# Substitutions in a minibinder against an Fe-S oxidoreductase

The target is an Fe-S oxidoreductase from Actinomycetes.

Target sequence: MRPLLALVLRANRATSALVGLLAARVARWDGATCTDVDGLRVCAGARGRSFARGGTCYGDTYVTGSSPAAVSPERLRHERVHQEQWRRFGLLFPLLYALAGADPLRNRFETAAGLEDGGYRRAGR

Starting binder sequence: DMREFHYLLLRISTRIFKRIVAAARRAGGATPRLRALERKLELLEEFAEDMLAALRERRRNPGSPRARDELMQEFMSGGGGAAFDRYLERRA

Folding the sequences together gives this model.
């Protein structure tokens, strides 16, 4: 049982690396420049409205637009948690995220990554 | 296109989990909770397929009625999770 779990986690880690490489290639096609920041590949400047106020972590790669806030130390800390979630769940992570709910303020993967670090503000802002 | 890449990943993830749930149903029998989960997975897969089709249509024919669909416009504005909730409402 323990060897099977270790194999699954290794496979999910390898899958997250592969998804990240593919995401980086797609992001470069969309105009992004990619750099490594403490083990997270940050691809910034990708075209598209979905990246104007945020970004998305795909495996080992975080893709975002041109906003300075989207690459702040706080935001990158938030996205590192998403990278670890990818490494744990592999290809099931997109589904698990979707099933956890459409409201990011109530989604357990977003709360685990830190809502303020992710640029989400609760009532009172 | 990063949006197309996004929904390709969701579709693959949903298809994998559908296989897992189907195997669990065969092994342990169908419960109401398991049936409800399978229905939600079917809708989520359909959602991902519809979004991919809409993205491809918008690229080919930006002025078409499908490219102007309200759900597609919401998706293009970055509201992916909200778009799925709206998709469920339209299917209800």
């Amino acid at each position: 049982m323990r060897p099977l779990l270790a194999l699954v986690l290794r496979a999910n880690r390898a899958t997250s690396a592969l998804v990240g490489l593919l995401a980086a290639r797609v992001a470069r096609w969309d105009g992004a420049t990619c750099t490594d920041v403490d083990g997270l590949r940050v691809c910034a400047g990708a075209r598209g409205r979905s990246f104007a106020r945020g970004g998305t972590c795909y495996g080992d790669t975080y893709v975002t637009g041109s906003s300075p806030a989207a690459v702040s130390p706080e935001r990158l800390r938030h996205e590192r948690v998403h990278q670890e979630q990818w490494r744990r769940f592999g290809l099931l992570f997109p589904l698990l995220y979707a099933l956890a709910g459409a409201d990011p303020l109530r989604n357990r993967f977003e709360t685990a990554a830190g809502l303020e670090d992710g640029g989400y503000r609760r009532a009172g802002r | 296109d990063m949006r197309e890449f996004h929904y390709l990943l969701l579709r693959i993830s949903t298809r994998i989990f559908k296989r897992i749930v189907a195997a669990a149903r065969r092994a342990g029998g169908a419960t109401p909770r398991l049936r409800a989960l399978e229905r939600k997975l079917e809708l989520l897969e359909e959602f991902a397929e519809d979004m991919l089709a809409a993205l491809r249509e918008r690229r080919r024919n930006p002025g078409s009625p499908r490219a102007r669909d309200e759900l597609m416009q919401e998706f293009m504005s970055g509201g992916g999770g909200a778009a799925f909730d709206r998709y469920l409402e339209r299917r209800a």

All structures and outcomes here are computational predictions, not laboratory measurements.

## Trial 1: F5V and L10Y

In binder helix 1, F5V shrinks a residue lying against target L22, A23, V26 and Y58, while L10Y enlarges one touching target P94. Predicted binding is reduced, and the starting design remains the running best. Binder Y10 still meets target P94, but V5 reaches only target V26, suggesting that valine is too small for this hydrophobic patch.

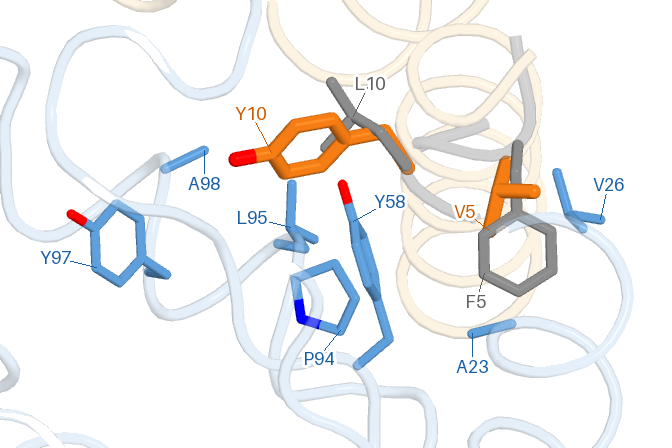
F5V and L10Y, with old side chains gray and new ones orange, near target V26, Y58 and P94 in blue. The close-ups each come from a single predicted structure, whose polar contacts are dashed; some don't hold up in repeat predictions, and the text doesn't count them.

## Trial 2: I12K, F17A and G81N

In helix 1, I12K replaces a residue without lasting contact, and F17A removes a ring from target L92 and L95. In helix 4, G81N replaces a glycine grazing target A102. The set is predicted to stabilize the complex and becomes the running best.

Binder N81 hydrogen-bonds to the backbone of target Y97 and G101 and rests against A98 and A102. Binder A17 retains target L95, binder I20 picks up target L92, and binder K12 brushes target L91. The new amide plausibly anchors helix 4, although its effect is not isolated.

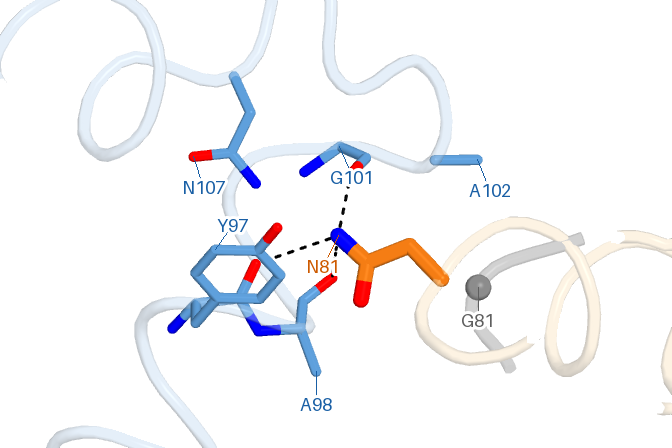
G81N near target Y97, A98, G101 and A102.

## Trial 3: M2H and K40F

M2H replaces a helix 1 methionine nestled among target V26, A27, F51, Y58 and V63, and K40F replaces a helix 2 lysine touching target L99. The pair is strongly disfavored by the calculation and is discarded. The binder cannot be placed reliably, so its new contacts are unknown. Polar histidine may suit the largely nonpolar pocket poorly, but K40F could also contribute.

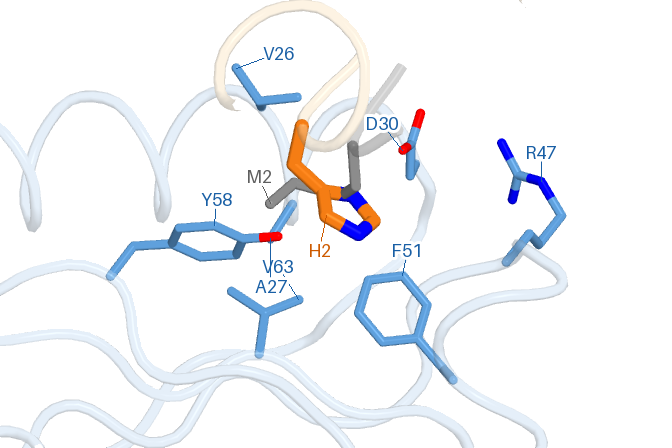
M2H, with the variant overlaid on the earlier pose, near target V26, F51, Y58 and V63.

## Trial 4: L41K and G78D

L41K puts a charge where helix 2 meets target L95, and G78D adds another at a loop position with no persistent contact. The variant is predicted to bind more weakly and is dropped. Binder K41 and A17 both lose target L95, while binder D78 only skims target A52. Poorer hydrophobic cover for that leucine is a likely cause.

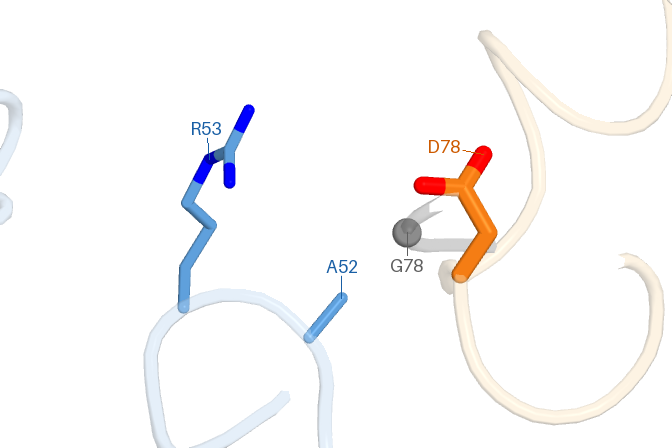
G78D near target A52 and R53.

## Trial 5: H6Y, N81D and A82D

H6Y replaces a helix 1 histidine hydrogen-bonded to target Y58, N81D alters the amide bonded to target Y97 and G101, and A82D changes a residue grazing target A102. Together they are predicted to diminish binding, and none is kept. The hydrogen bonds from binder positions 6 and 81 disappear, although D82 settles against target A102. Aspartate cannot donate to backbone carbonyls as asparagine can, which may explain part of the loss.

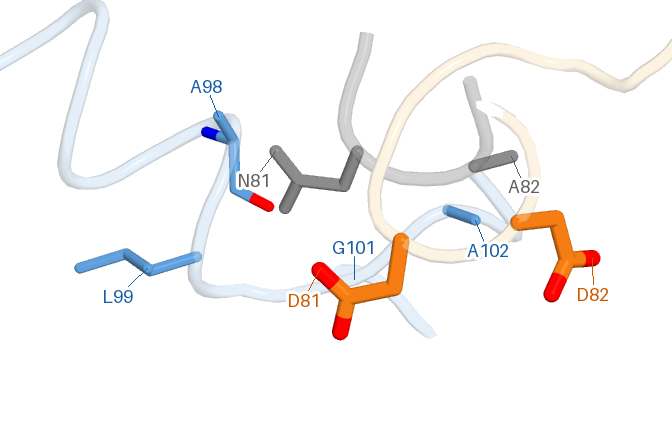
N81D and A82D, with the old binder overlaid on the new pose, near target A98, G101 and A102.

## Trial 6: M2L and N81A

M2L changes the residue in the pocket around target F51 and Y58, and N81A removes the amide bonded to the target backbone. The pair is predicted to destabilize the complex, so the running best stands. Binder L2 loses target Y58 and the backbone hydrogen bond to target D30, while binder A81 touches only target A102. Either loss could be responsible.

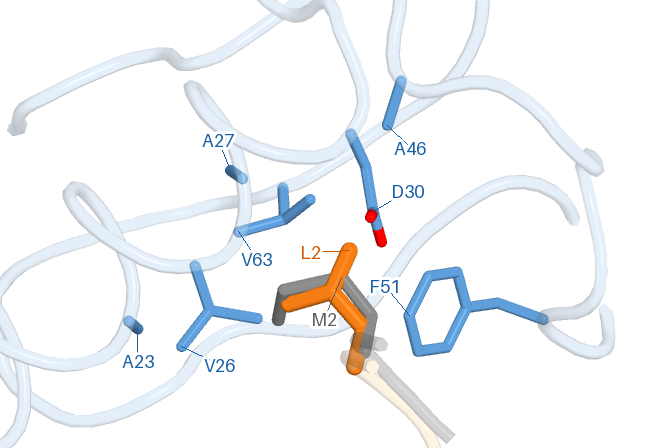
M2L near target V26, D30, F51 and V63.

## Trial 7: L10G and F75E

L10G removes the side chain touching target P94, and F75E replaces a helix 3 ring resting on target R49. Predicted binding is essentially unchanged, and neither substitution is adopted. Binder E75 forms a salt bridge with target R49, but binder G10 loses its contact and S13 loses a hydrogen bond to target L92. The effects may cancel, or both positions may matter little.

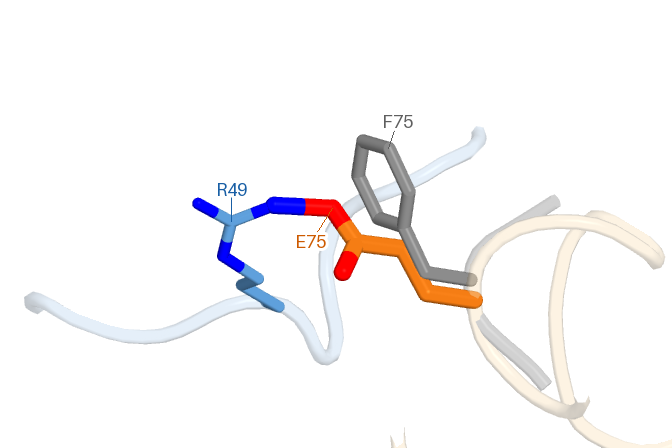
F75E beside target R49.

## Trial 8: S13V and G78D

S13V replaces a helix 1 serine hydrogen-bonded to the backbone of target L91, L92 and L95, and G78D changes the noncontacting loop glycine. The calculation disfavors the pair, which is set aside. Binder V13 touches target L91, and binder D78 again skims target A52. Valine's lack of a hydroxyl is a plausible cause, though G78D, shared with trial 4, may carry its own cost.

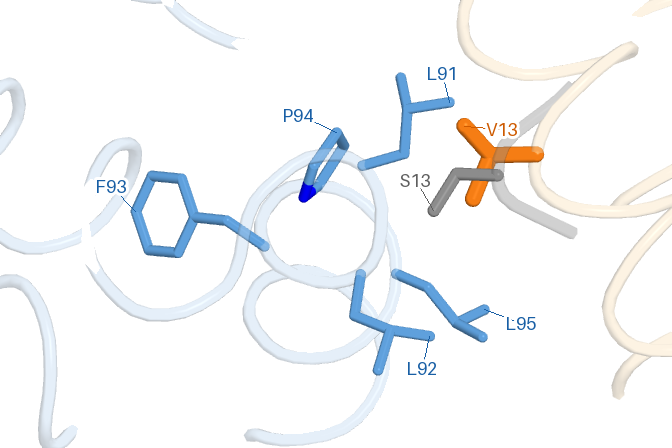
S13V near target L91, L92, P94 and L95.

## Trial 9: L52I and M76R

L52I in helix 2 and M76R in helix 3 change residues that make no sustained contact with the target. Predicted binding is improved, and both enter the running best. Neither new side chain engages the target consistently, so the contacts do not explain the gain.

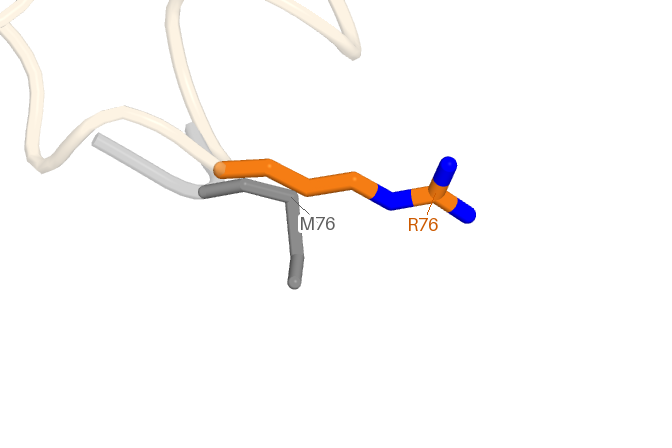
M76R, with no target residue near enough to be drawn.

## Trial 10: F5Y, S13V and F75W

F5Y adds a hydroxyl to the ring on target L22, A23, V26 and Y58, S13V removes the hydroxyl bonded to target L91, L92 and L95, and F75W enlarges the ring on target R49. The variant is predicted to bind more weakly and is not retained. Both rings keep their partners, and binder Y5 adds a hydrogen bond to the backbone of target V19. Binder V13 again lacks the serine's bonds, strengthening the inference that they matter.

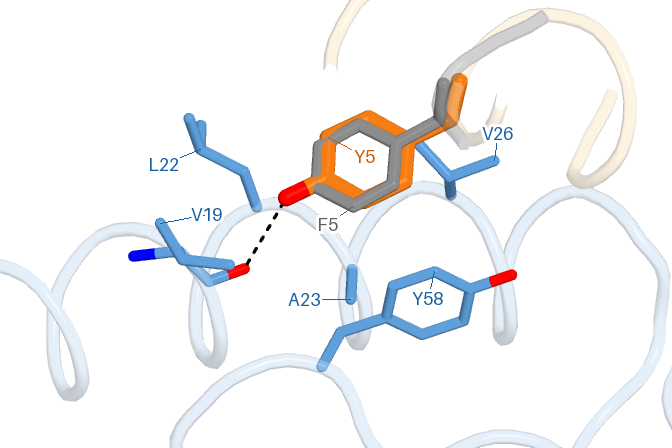
F5Y near target V19, L22, V26 and Y58.

## Trial 11: G79S, G80P and A82E

G79S and G80P replace noncontacting glycines where a loop enters helix 4, and A82E lengthens a residue grazing target A102. The substitutions are predicted to boost binding and are carried forward. Binder E82 now rests on target A102, which binder S79 brushes, while P80 makes no lasting contact. Replacing flexible glycines may steady the start of the helix. Binder D1 also no longer sits near target D30, possibly easing repulsion.

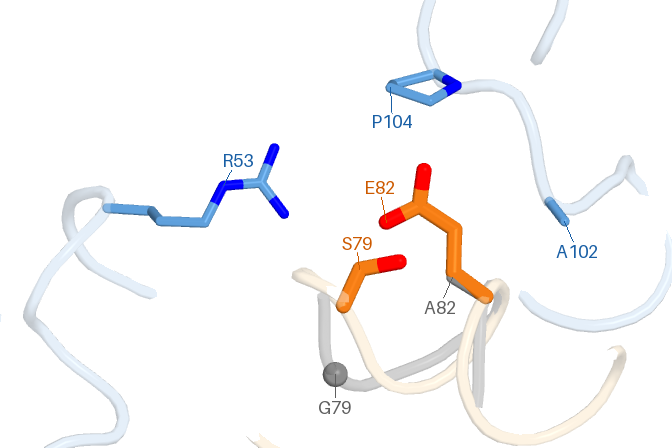
A82E and G79S near target R53, A102 and P104.

## Trial 12: F5N and D85G

F5N puts a small amide in place of the ring on target L22, A23, V26 and Y58, and D85G removes a helix 4 side chain touching target A102. Predicted binding is sharply reduced, and the pair is rejected. No dependable bound arrangement emerges. Asparagine probably covers the hydrophobic patch poorly, and glycine may also loosen helix 4.

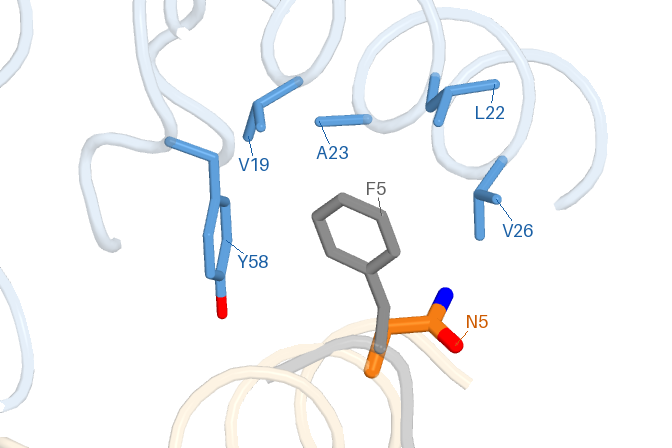
F5N near target L22, A23, V26 and Y58.

## Trial 13: M2V and N81R

M2V shortens the residue in the pocket around target F51, and N81R replaces the amide bonded to target Y97 and G101. The pair is predicted to destabilize the complex greatly and is discarded. Binder V2 keeps the methionine's partners, whereas R81 loses the hydrogen bonds and the contacts with target Y97 and A98. Arginine may be too long for this site, though valine could also fill its pocket less well.

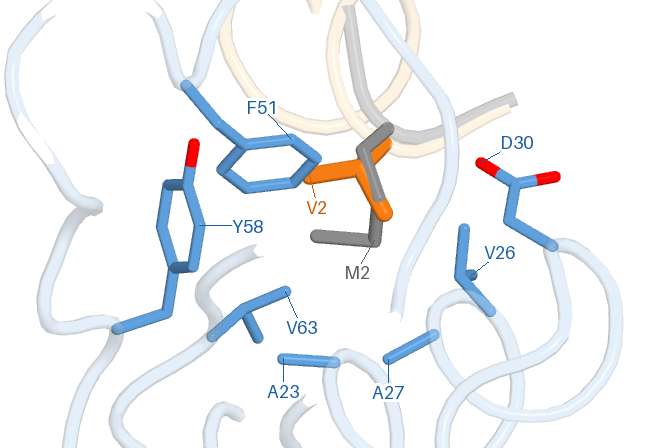
M2V near target V26, D30, F51 and Y58.

## Trial 14: A24R, L44A and R66L

A24R in helix 1 and R66L in helix 3 alter noncontacting positions, while L44A trims a helix 2 residue lightly touching target L95 and A98. Predicted binding stays about the same, and the running best is retained. Binder A44 still grazes target L95. Binder F84 gains a contact as A17 and F75 lose theirs, changes that may offset one another.

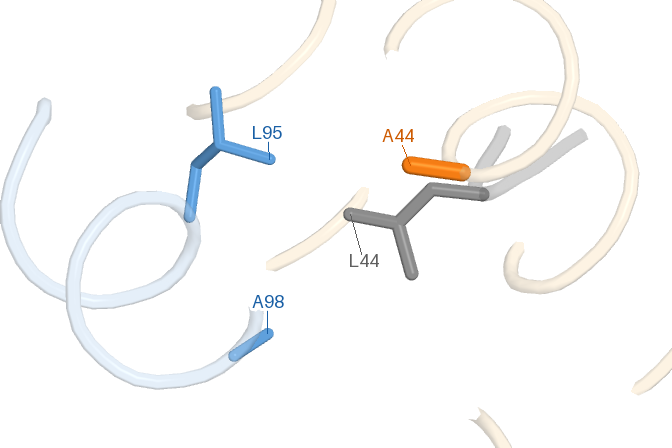
L44A near target L95 and A98.

## Trial 15: S79G, N81G and E82A

S79G, N81G and E82A restore starting residues at positions around target A102, including the one bonded to target Y97 and G101. The reversal is predicted to diminish binding and is not kept. The hydrogen bonds vanish, and binder G81 and A82 merely brush target A102. This supports a role for the side chains in this segment without separating their contributions.

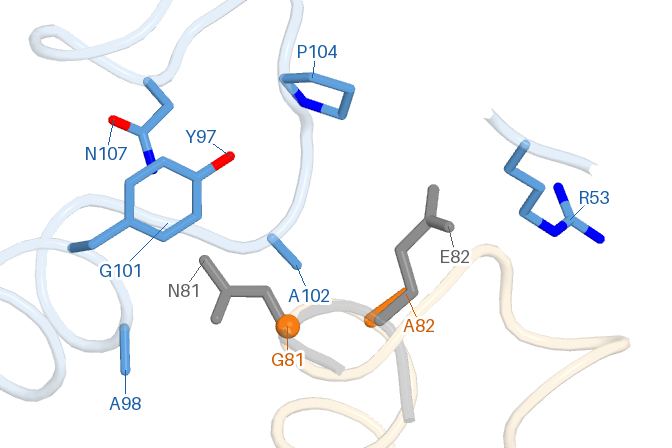
N81G and E82A near target Y97, G101 and A102.

## Trial 16: A17V and L44A

A17V enlarges a helix 1 residue on target L95, and L44A shortens the leucine skimming target L95 and A98. The calculation shows no clear preference, so the running best stands. Binder V17 keeps target L95 and A44 still grazes it, while binder I20 loses target L92. Both substituted positions appear to tolerate a change in size.

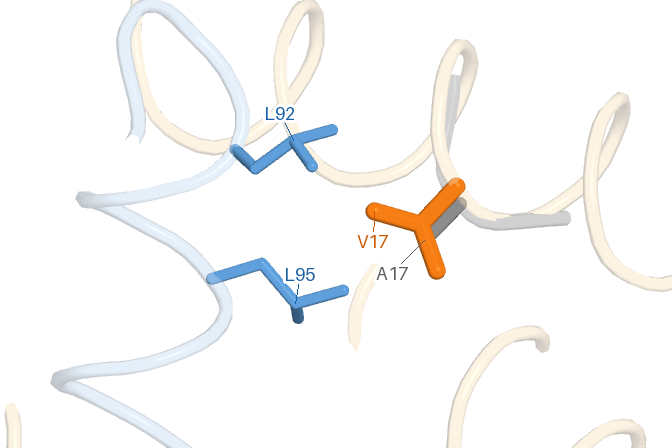
A17V near target L92 and L95.

## The final design

The overall best comes from trial 11 and carries I12K, F17A, L52I, M76R, G79S, G80P, G81N and A82E. It is predicted to bind far more tightly than the starting design, with a confidently modelled interface.

Final binder sequence: DMREFHYLLLRKSTRIAKRIVAAARRAGGATPRLRALERKLELLEEFAEDMIAALRERRRNPGSPRARDELMQEFRSGSPNEAFDRYLERRA

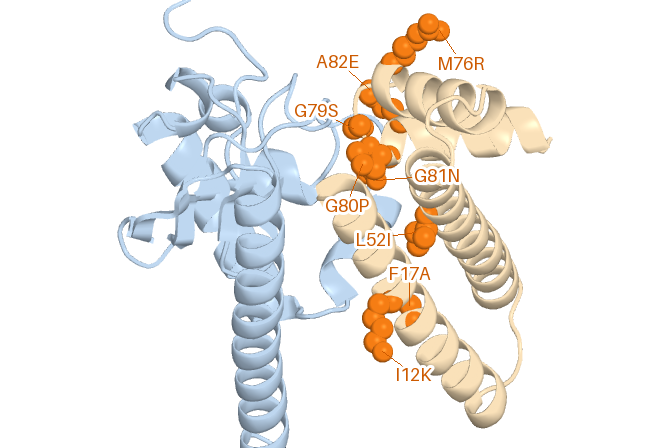
The final complex, with the target pale blue, the binder pale orange and side chains that differ from the start as orange spheres.

## What the target wants from a binder

Because every trial combines substitutions, preferences at single positions are inferences. The predictions favor a hydrophobic face on binder helix 1, with methionine at position 2 in the pocket around target F51 and phenylalanine at position 5 across target L22, A23, V26 and Y58. Binder L9, I16, A17 and I20 extend this face, and L41 in helix 2 helps cover target L95.

They also favor short polar side chains that bond to the target backbone: serine at binder position 13 for target L91, L92 and L95, and asparagine at binder position 81 for target Y97 and G101. Binder H6, bonded to target Y58, and the combination of binder S79, P80 and E82 appear worth keeping.

Binder positions 10, 17, 44 and 75 seem more permissive. The predictions disfavor variants that put smaller or more polar residues at binder positions 2 and 5, introduce lysine at 41, or give up the hydrogen bonds at 13 and 81.